Engineer: This site on an NADPH-dependent FMN reductase family protein from Burkholderia sets an exposed, greasy helix beside a polar loop, with arginines around the edges. How does a small binder cover the hydrophobic surface while satisfying the polar groups?

The target sequence is: MYADKILVVFYSRTGTTRRVGAALATMLHADVEEIVETRSRIGPFGFLRSLVEAINRKPAEIAASKQDPSAYDLVVIGTPVWAGSVSSPVLAYLDANRQRLPRVAFFCSFAQRGADSALAQMRMLAPRPPLAECRVTAREALHGEASPILTAFAEQAMRRLAEATPTTAAR

The starting 69-residue minibinder is: GREQERRLERLERLVERAILNIHGDIELGEGLVDLSPEERRRESRRMVRWYLRFIREHPDEVLAEVERR

Predicted complex (target, then binder):
Amino acid sequence: MYADKILVVFYSRTGTTRRVGAALATMLHADVEEIVETRSRIGPFGFLRSLVEAINRKPAEIAASKQDPSAYDLVVIGTPVWAGSVSSPVLAYLDANRQRLPRVAFFCSFAQRGADSALAQMRMLAPRPPLAECRVTAREALHGEASPILTAFAEQAMRRLAEATPTTAAR
Amino acid sequence: GREQERRLERLERLVERAILNIHGDIELGEGLVDLSPEERRRESRRMVRWYLRFIREHPDEVLAEVERR
């Protein structure tokens, strides 16, 4: 009867994470919400603030969510990796919505290192274990090389979602 | 003073460690993804030098920005 309702949520400062999120939204036929901050991160002051916030695990000030995550069967959450951590806007989103998140899956984009520690941090912040995780380098995302990684991630997430909610089995 | 100096030194170590170790740097533009590992290390060291100088040239403003509640 119902197709699963999927939301892809992410923050992106320079577009790499947005590119991955858009691809996943297409693969999953998902709605999209990009997290919006209330303060600029441009320039050397913004760079320094971003590093310190990530290291100190300080959430950013973000605009109110437009989509209600509790209305979805799966929320896929994506972050750029900042200093081995979840970005401060995604930290704020997780903090604000922890009690309303359904099943989740995680992705991150990173330059060279820190993906594993950022994903571990997301697991600690989430209300339940994710159905799937993936990590994509900026090179993979920007050079169009991420598709096999994202396809495998999307397939695993959907398979495990079906296992957790066997509504289709009744048909 | 001495208190400010300790805060600046702590920030400098934090910034240096973050940039040099590349713990998943803050999202970079497309041009930086094409650098070889050696070129990226060279660029990272240049960035450290630039930001350490920037911190010392703007100590009050930098501390206010990063310590804001």
């Amino acid at each position: 009867m119902y197709a699963d309702k999927i939301l892809v949520v992410f923050y992106s400062r320079t577009g790499t994470t947005r590119r991955v999120g858009a691809a996943l939204a297409t693969m999953l036929h998902a709605d999209v919400e990009e997290i919006v901050e209330t303060r600029s991160r441009i320039g050397p002051f913004g760079f320094l603030r971003s590093l310190v916030e990530a290291i100190n695990r300080k959430p950013a000030e973000i605009a109110a969510s437009k989509q209600d995550p509790s209305a979805y069967d799966l929320v896929v959450i994506g972050t750029p990796v900042w200093a081995g951590s979840v970005s401060s806007p995604v930290l704020a989103y997780l903090d604000a919505n922890r009690q309303r998140l359904p099943r989740v899956a995680f992705f991150c984009s990173f330059a060279q290192r820190g993906a594993d520690s950022a994903l571990a941090q997301m697991r600690m912040l989430a209300p339940r274990p994710p159905l799937a995780e993936c990590r994509v380098t900026a090179r993979e995302a920007l050079h169009g090389e991420a598709s096999p990684i994202l396809t495998a991630f999307a397939e695993q997430a959907m398979r495990r979602l079906a296992e957790a909610t066997p509504t289709t089995a009744a048909r | 003073g001495r208190e400010q100096e300790r805060r600046l030194e702590r920030l400098e170590r934090l910034v240096e460690r973050a940039i040099l170790n590349i713990h998943g740097d803050i999202e970079l533009g497309e041009g930086l993804v094409d650098l070889s590992p050696e070129e990226r290390r060279r660029e990272s060291r240049r960035m450290v030098r630039w930001y350490l100088r920037f911190i010392r040239e703007h100590p009050d403003e930098v501390l206010a920005e990063v310590e804001r509640r």

Analyst: It lays helices over the hydrophobic patch and runs a loop past the polar one. Every structure and binding effect here is a computed best guess, not a measurement.

Engineer: I'm worried that E27D, F54A and R68E might wreck binding. Should I be?

Analyst: Yes, binding is predicted to worsen. The binder's E27 hydrogen-bonds to the target's S12 and T17 and the backbone of R13, T14, T16 and T17. The shorter aspartate loses most of that network. In the third helix, A54 gives up phenylalanine's cover of target P44, F45 and L48. Those losses probably outweigh E68's new salt bridge to target R39.

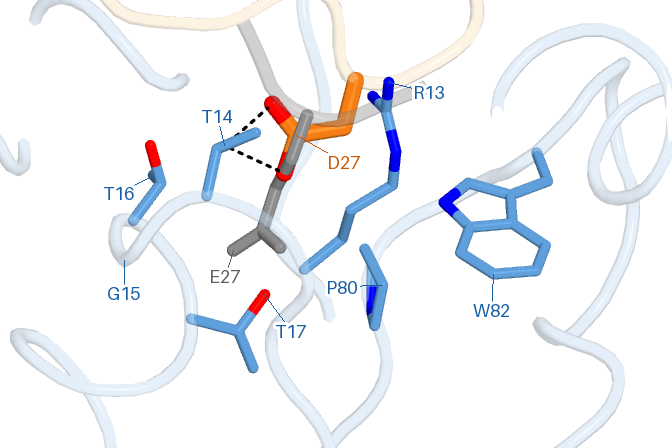
E27D near target R13, T14, T16 and T17, with the old side chain gray, the new one orange and target residues blue. Only one of the repeated predictions is pictured each time, with dashes for its possible hydrogen bonds; the discussion ignores those that don't recur across predictions.

Engineer: What would you anticipate from R40I with Y51V?

Analyst: A steep predicted decline, with no reliable placement of the binder. Both sit in its third helix, where R40 touches target Q112 and Y51 spans target P44, F47 and L48. Valine may be too short for that patch, but the edits can't be separated.

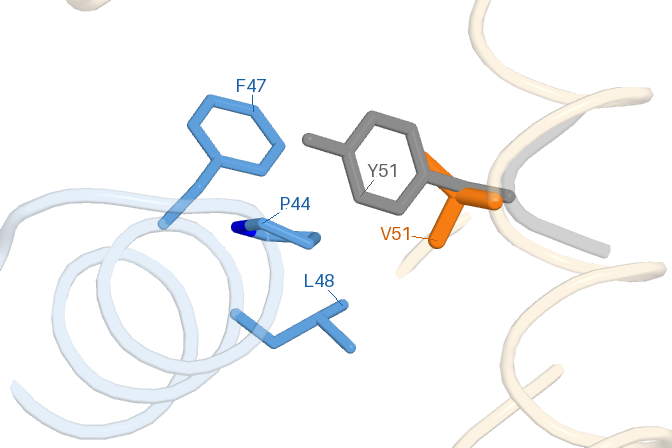
Y51V beside target P44, F47 and L48.

Engineer: Would L14Q with R40A strengthen the grip?

Analyst: No, predicted binding stays roughly where it was. In the first helix, L14 rests against target I55, while glutamine only grazes I55 and N56. A40 lets go of target Q112. Neither original contact seems essential, and the starting sequence remains the working design.

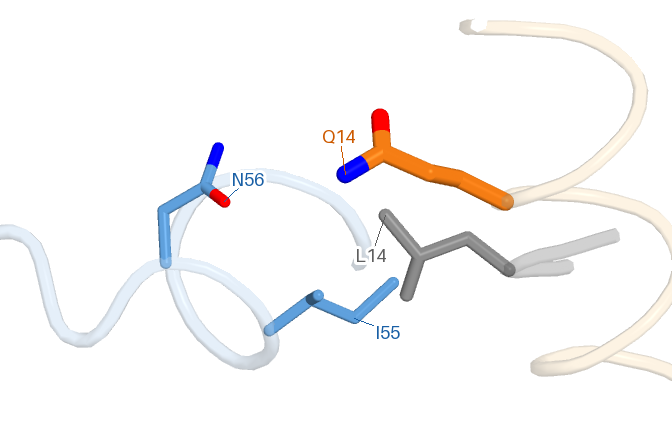
L14Q beside target I55 and N56.

Engineer: Do Y51W and V62A cost us anything?

Analyst: Yes, the prediction loses binding. W51 meets the same target residues as tyrosine, but A62, in the fourth helix, hardly reaches target F45 and L48, which valine covers. The binder's V15 and M47 also lose hydrophobic contacts. A gap at 62 or crowding at 51 could be responsible.

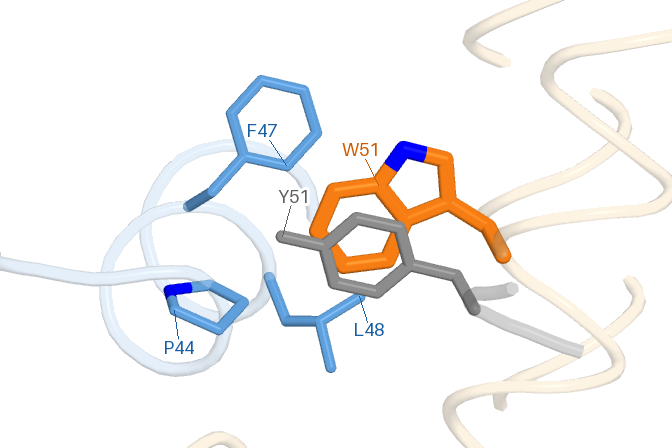
Y51W beside target P44, F47 and L48.

Engineer: Is the mutant with L28N and D34H a poorer binder than the working design?

Analyst: Yes, poorer in the prediction. The binder's loop residue D34 forms a salt bridge with target R139 and a hydrogen bond with H143. Histidine merely leans on H143, and the binder's R40 now lies near R139, plausibly repelling it. Position 28 makes little contact either way.

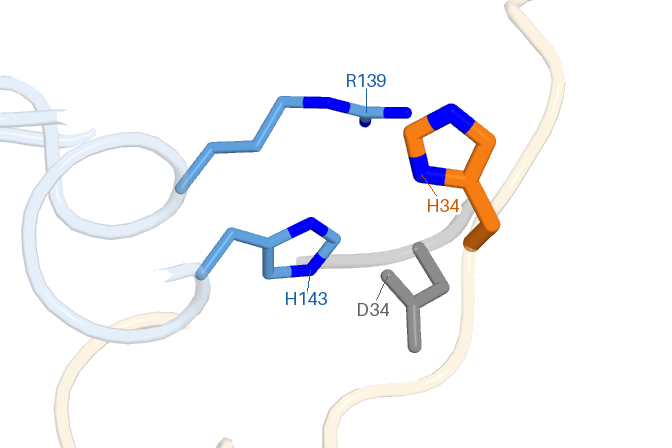
D34H beside target R139 and H143.

Engineer: In which direction do N21Q and F54Y push binding?

Analyst: Downward, as modelled. The binder's N21 has a backbone hydrogen bond to target R113 that disappears with glutamine. Y54 keeps phenylalanine's contacts with target P44, F45 and L48, though its hydroxyl may suit that oily setting poorly. The cause isn't clear.

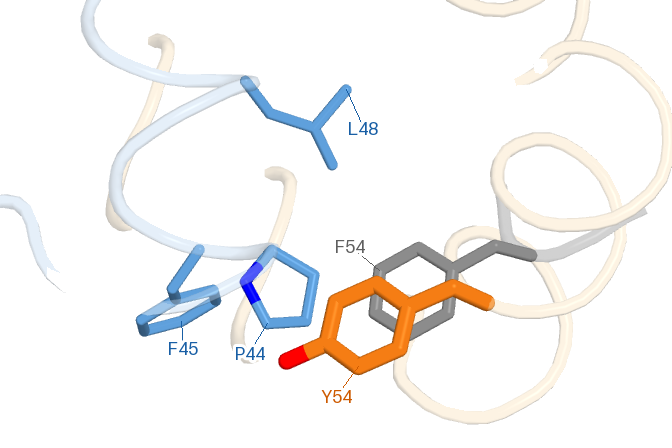
F54Y beside target P44, F45 and L48.

Engineer: Should I worry about V33I with Y51A?

Analyst: Yes, weaker binding is expected. In the second helix, I33 keeps valine's contact with target A138 and trades R139 for L142. A51 leaves target P44 and F47 and only brushes L48. Removing the ring looks like the larger loss, although D34's hydrogen bond to target H143 also goes.

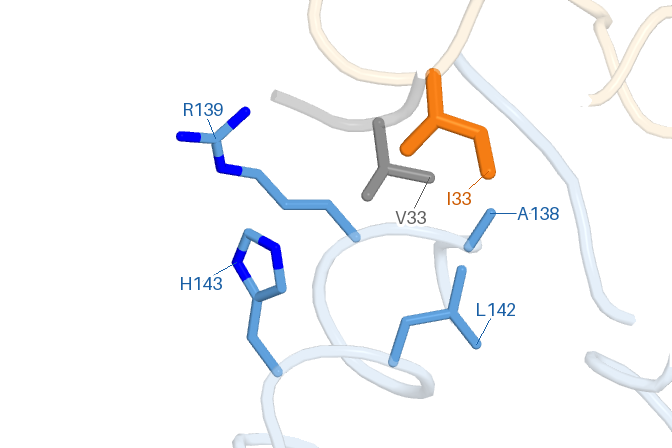
V33I beside target A138, R139, L142 and H143.

Engineer: What outcome would you expect from Y51K, E65D and R69K?

Analyst: A large predicted decline. K51 retains only target F47 from tyrosine's partners and brings a charge to a hydrophobic surface, which is the likeliest problem. In the fourth helix, D65 keeps glutamate's salt bridge to target R49 and adds one to R39. Position 69 just skims target K58 with either residue.

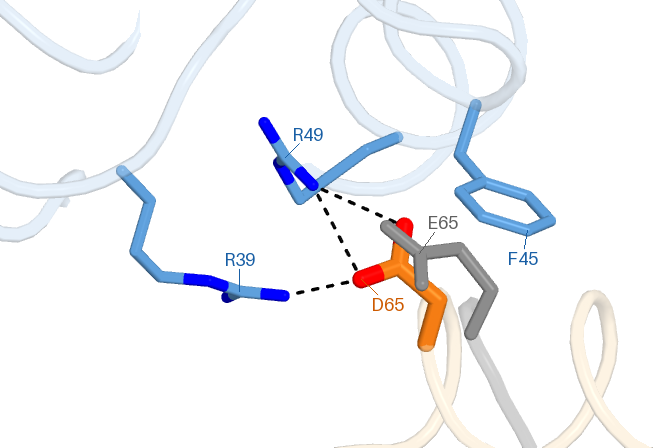
E65D beside target R39, F45 and R49.

Engineer: Would V15K, E27K and E61Y tighten the hold?

Analyst: No, the modelled grip is far weaker, and the binder has no dependable position. K15 puts a charge where valine meets target L48 and L51. K27 reverses the charge facing the target's polar loop, where backbone NH groups should favor an anion. Y61 replaces a glutamate lying against target F45. Either lysine could be to blame.

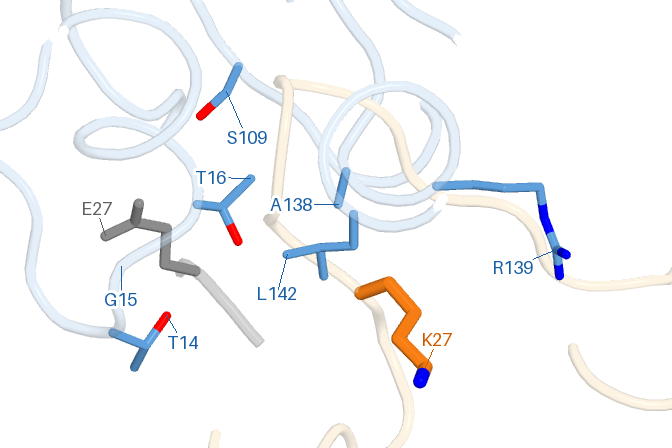
E27K near target T14, G15 and T16, with the mutant laid onto the earlier design's pose.

Engineer: Is there a cost to I26F, E61D and R68S?

Analyst: No, computed binding holds about level. In the binder's loop, F26 keeps isoleucine's contacts with target F47, S50, L51 and W82, dropping R13. D61 still touches target F45. S68 replaces a like-charge encounter with target R39 by a hydrogen bond. With no net gain, the working design stays.

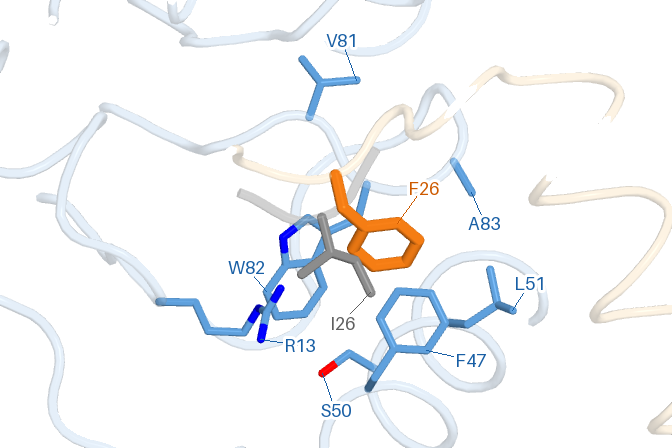
I26F among target R13, F47, S50, L51 and W82.

Engineer: Do V15R, E27Q and Y51I make a poorer binder?

Analyst: Yes, a far poorer one by prediction, with no trustworthy docking. R15 brings charge to the spot facing target L48 and L51, Q27 removes the charge from the loop's hydrogen-bond network, and I51 removes the ring over target P44, F47 and L48. Any of these could contribute.

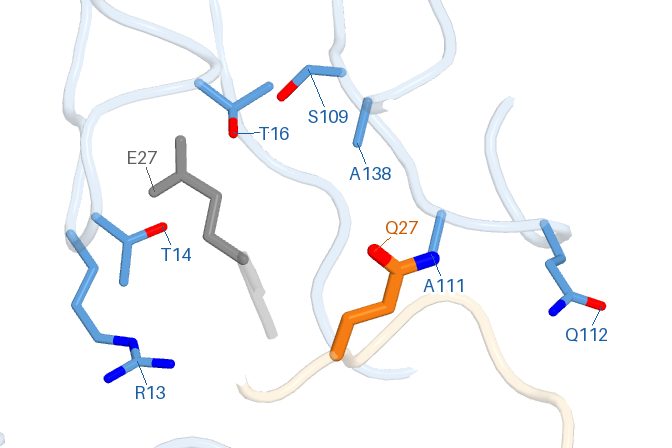
E27Q near target R13, T14 and T16, with the mutant laid onto the earlier design's pose.

Engineer: Which way do I22P, V33P and E61I move binding?

Analyst: Sharply downward in the prediction, and the binding mode becomes uncertain. Before the edits, the binder's I22 grazes target Q112 and R113, V33 sits against A138 and R139, and E61 touches F45. Proline lacks a backbone NH and restricts the chain, so it may distort the loop at 22 or the helix at 33.

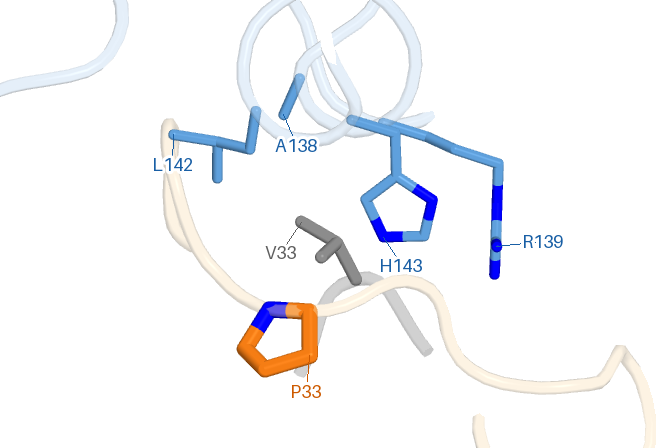
V33P near target A138, R139, L142 and H143, with the mutant laid onto the earlier design's pose.

Engineer: I'm worried about I26W, L35E and E65Y. Should I be?

Analyst: Yes, binding is predicted to fall steeply. W26 touches target F47, S50, L51 and W82, as isoleucine does, but its bulk may displace neighbors: the binder's V15, E30 and V33 all lose contacts. Y65 exchanges the salt bridge to target R49 for a hydrogen bond to S40's backbone. E35, replacing a loop leucine clear of the target, scarcely reaches R139.

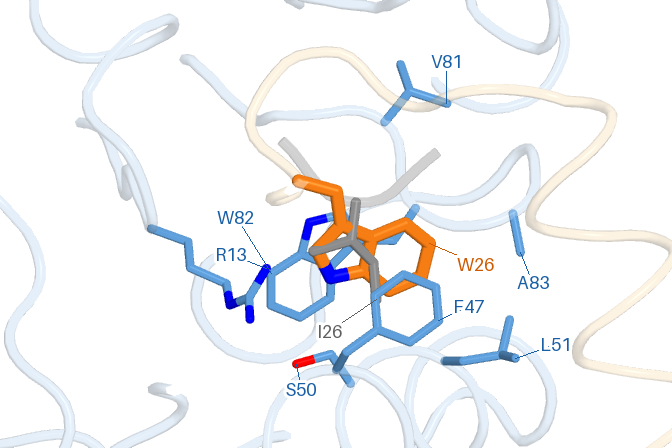
I26W among target F47, S50, L51 and W82.

Engineer: What would you anticipate from L14Q with I26P?

Analyst: A predicted improvement, and this becomes the working design. The pose shifts. Position 26 leaves target F47, S50 and L51 and nestles against T16, S109, F110, A111 and A138, with a backbone hydrogen bond to W82. The binder's D25 and E27 gain hydrogen bonds to the backbone of target A83 and G15, respectively. Q14 again has only glancing contact around target I55. Since L14Q appeared in a neutral mutant, I suspect proline helps by shaping the loop, though it isn't tested alone.

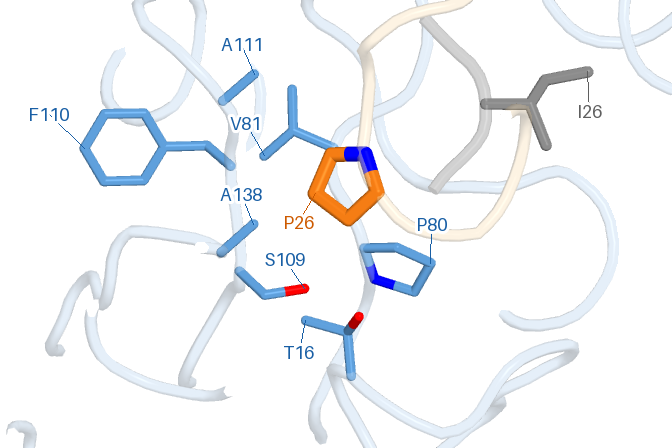
I26P near target T16, S109, F110, A111 and A138, with the old binder laid onto the new pose.

Engineer: Would adding V15M, V33I and E65W strengthen the grip?

Analyst: Yes, modelled binding strengthens, so all three carry forward. In this pose V15 touches only target L48, while the longer, uncharged methionine also reaches L51 and V52. I33 adds target A138 to R139. W65 gives up salt bridges to target R39 and R49 but spreads over S40, F45, G46 and R49. The binder's L28 also gains target R13 and F47. Broader packing plausibly explains the gain, without singling out an edit.

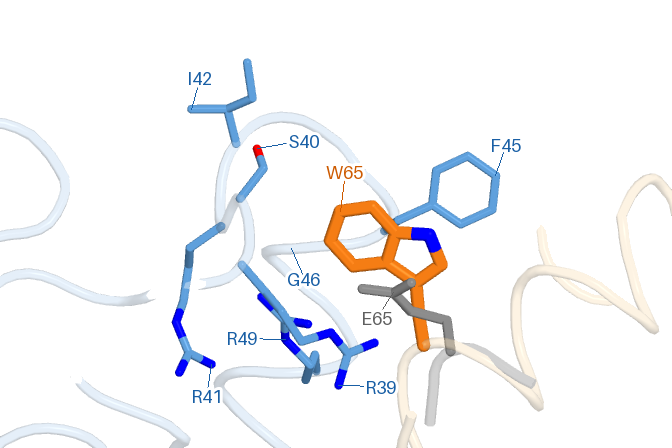
E65W among target R39, S40, F45, G46 and R49.

Engineer: Do A18G, N21Q and W65E cost us anything?

Analyst: Yes, predicted binding drops. E65 regains both salt bridges but uncovers target S40 and G46. G18 loses the methyl that meets target L51 and may loosen the first helix; the binder's M15 and L28 shed contacts too. Position 21 stays marginal, moving from target R113 to A83.

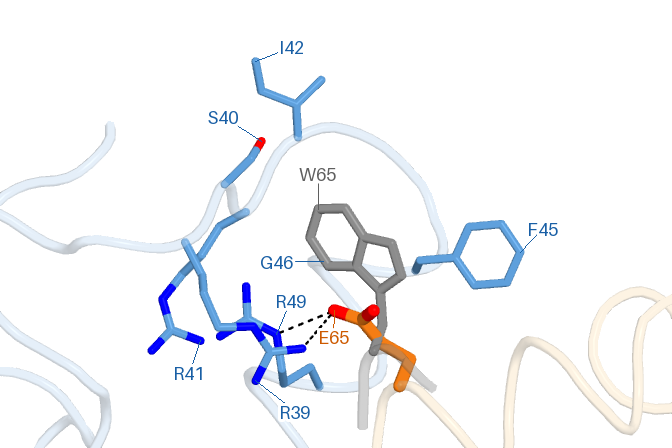
W65E among target R39, S40, F45, G46 and R49.

Engineer: Is the mutant with G24H and W65E a poorer binder?

Analyst: Yes, it is computed to be poorer. The loop's G24 hardly meets the target, whereas H24 hydrogen-bonds to target A111 and R113 and lies against Q112. E65 pairs with target R49 but covers less than tryptophan, and the binder's V66 loses R49. The extra hydrogen bonds bring no net benefit.

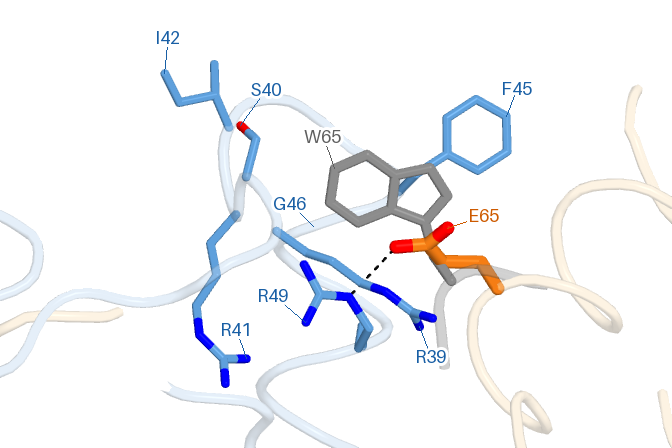
W65E beside target F45 and R49.

Engineer: In which direction do N21Q, G24H and W65E together push binding?

Analyst: Nowhere much: the prediction matches the working design, which stays. Q21 is clear of the target, H24 keeps its backbone bond to target A111, and E65 bridges to both R39 and R49. Only N21Q distinguishes this from the previous mutant, and its own contacts don't explain the recovery. Tryptophan at 65 therefore seems dispensable in some settings.

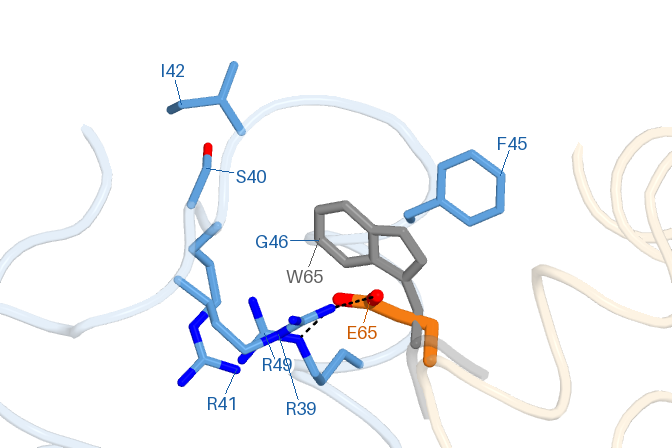
W65E beside target R39, F45 and R49.

Engineer: Which design is best overall?

Analyst: The one carrying L14Q, V15M, I26P, V33I and E65W, predicted to bind far better than the start, with a confidently modelled interface.

Its sequence is: GREQERRLERLERQMERAILNIHGDPELGEGLIDLSPEERRRESRRMVRWYLRFIREHPDEVLAWVERR

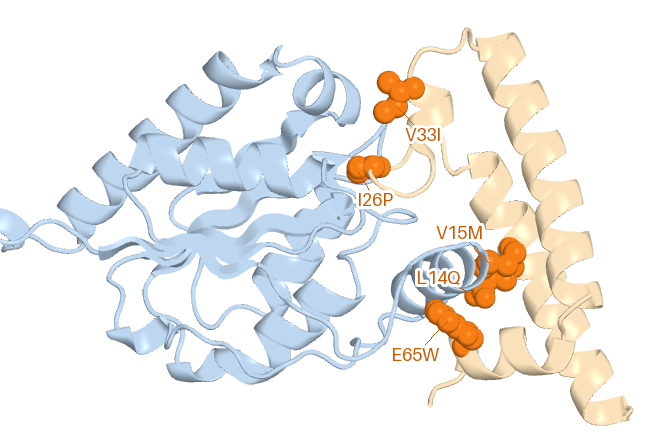
The whole final complex, with the target pale blue, the binder pale orange and side chains that differ from the start as orange spheres.

Engineer: So what does this target want from a binder?

Analyst: The predictions favor broad hydrophobic cover of target P44, F45, F47, L48, L51 and V52, supplied by the binder's M15, A18, L28, Y51, F54 and V62. They favor glutamate at binder position 27 for the target's S12 to T17 stretch, with proline at 26 against target S109 and F110. Near target A138 and R139, they favor a branched hydrophobe at 33 and aspartate at 34. Position 65 takes tryptophan or, in some settings, glutamate, while 14, 40 and 68 look more forgiving.

The edits come in groups, so the cautions are inferences. The predictions disfavor positive charge at 15, replacing E27 or Y51, shrinking 18, 54 or 62, tryptophan at 26, and proline at 22 or 33. Above all, they favor keeping the hydrophobic cover and the glutamate's hydrogen bonds intact together.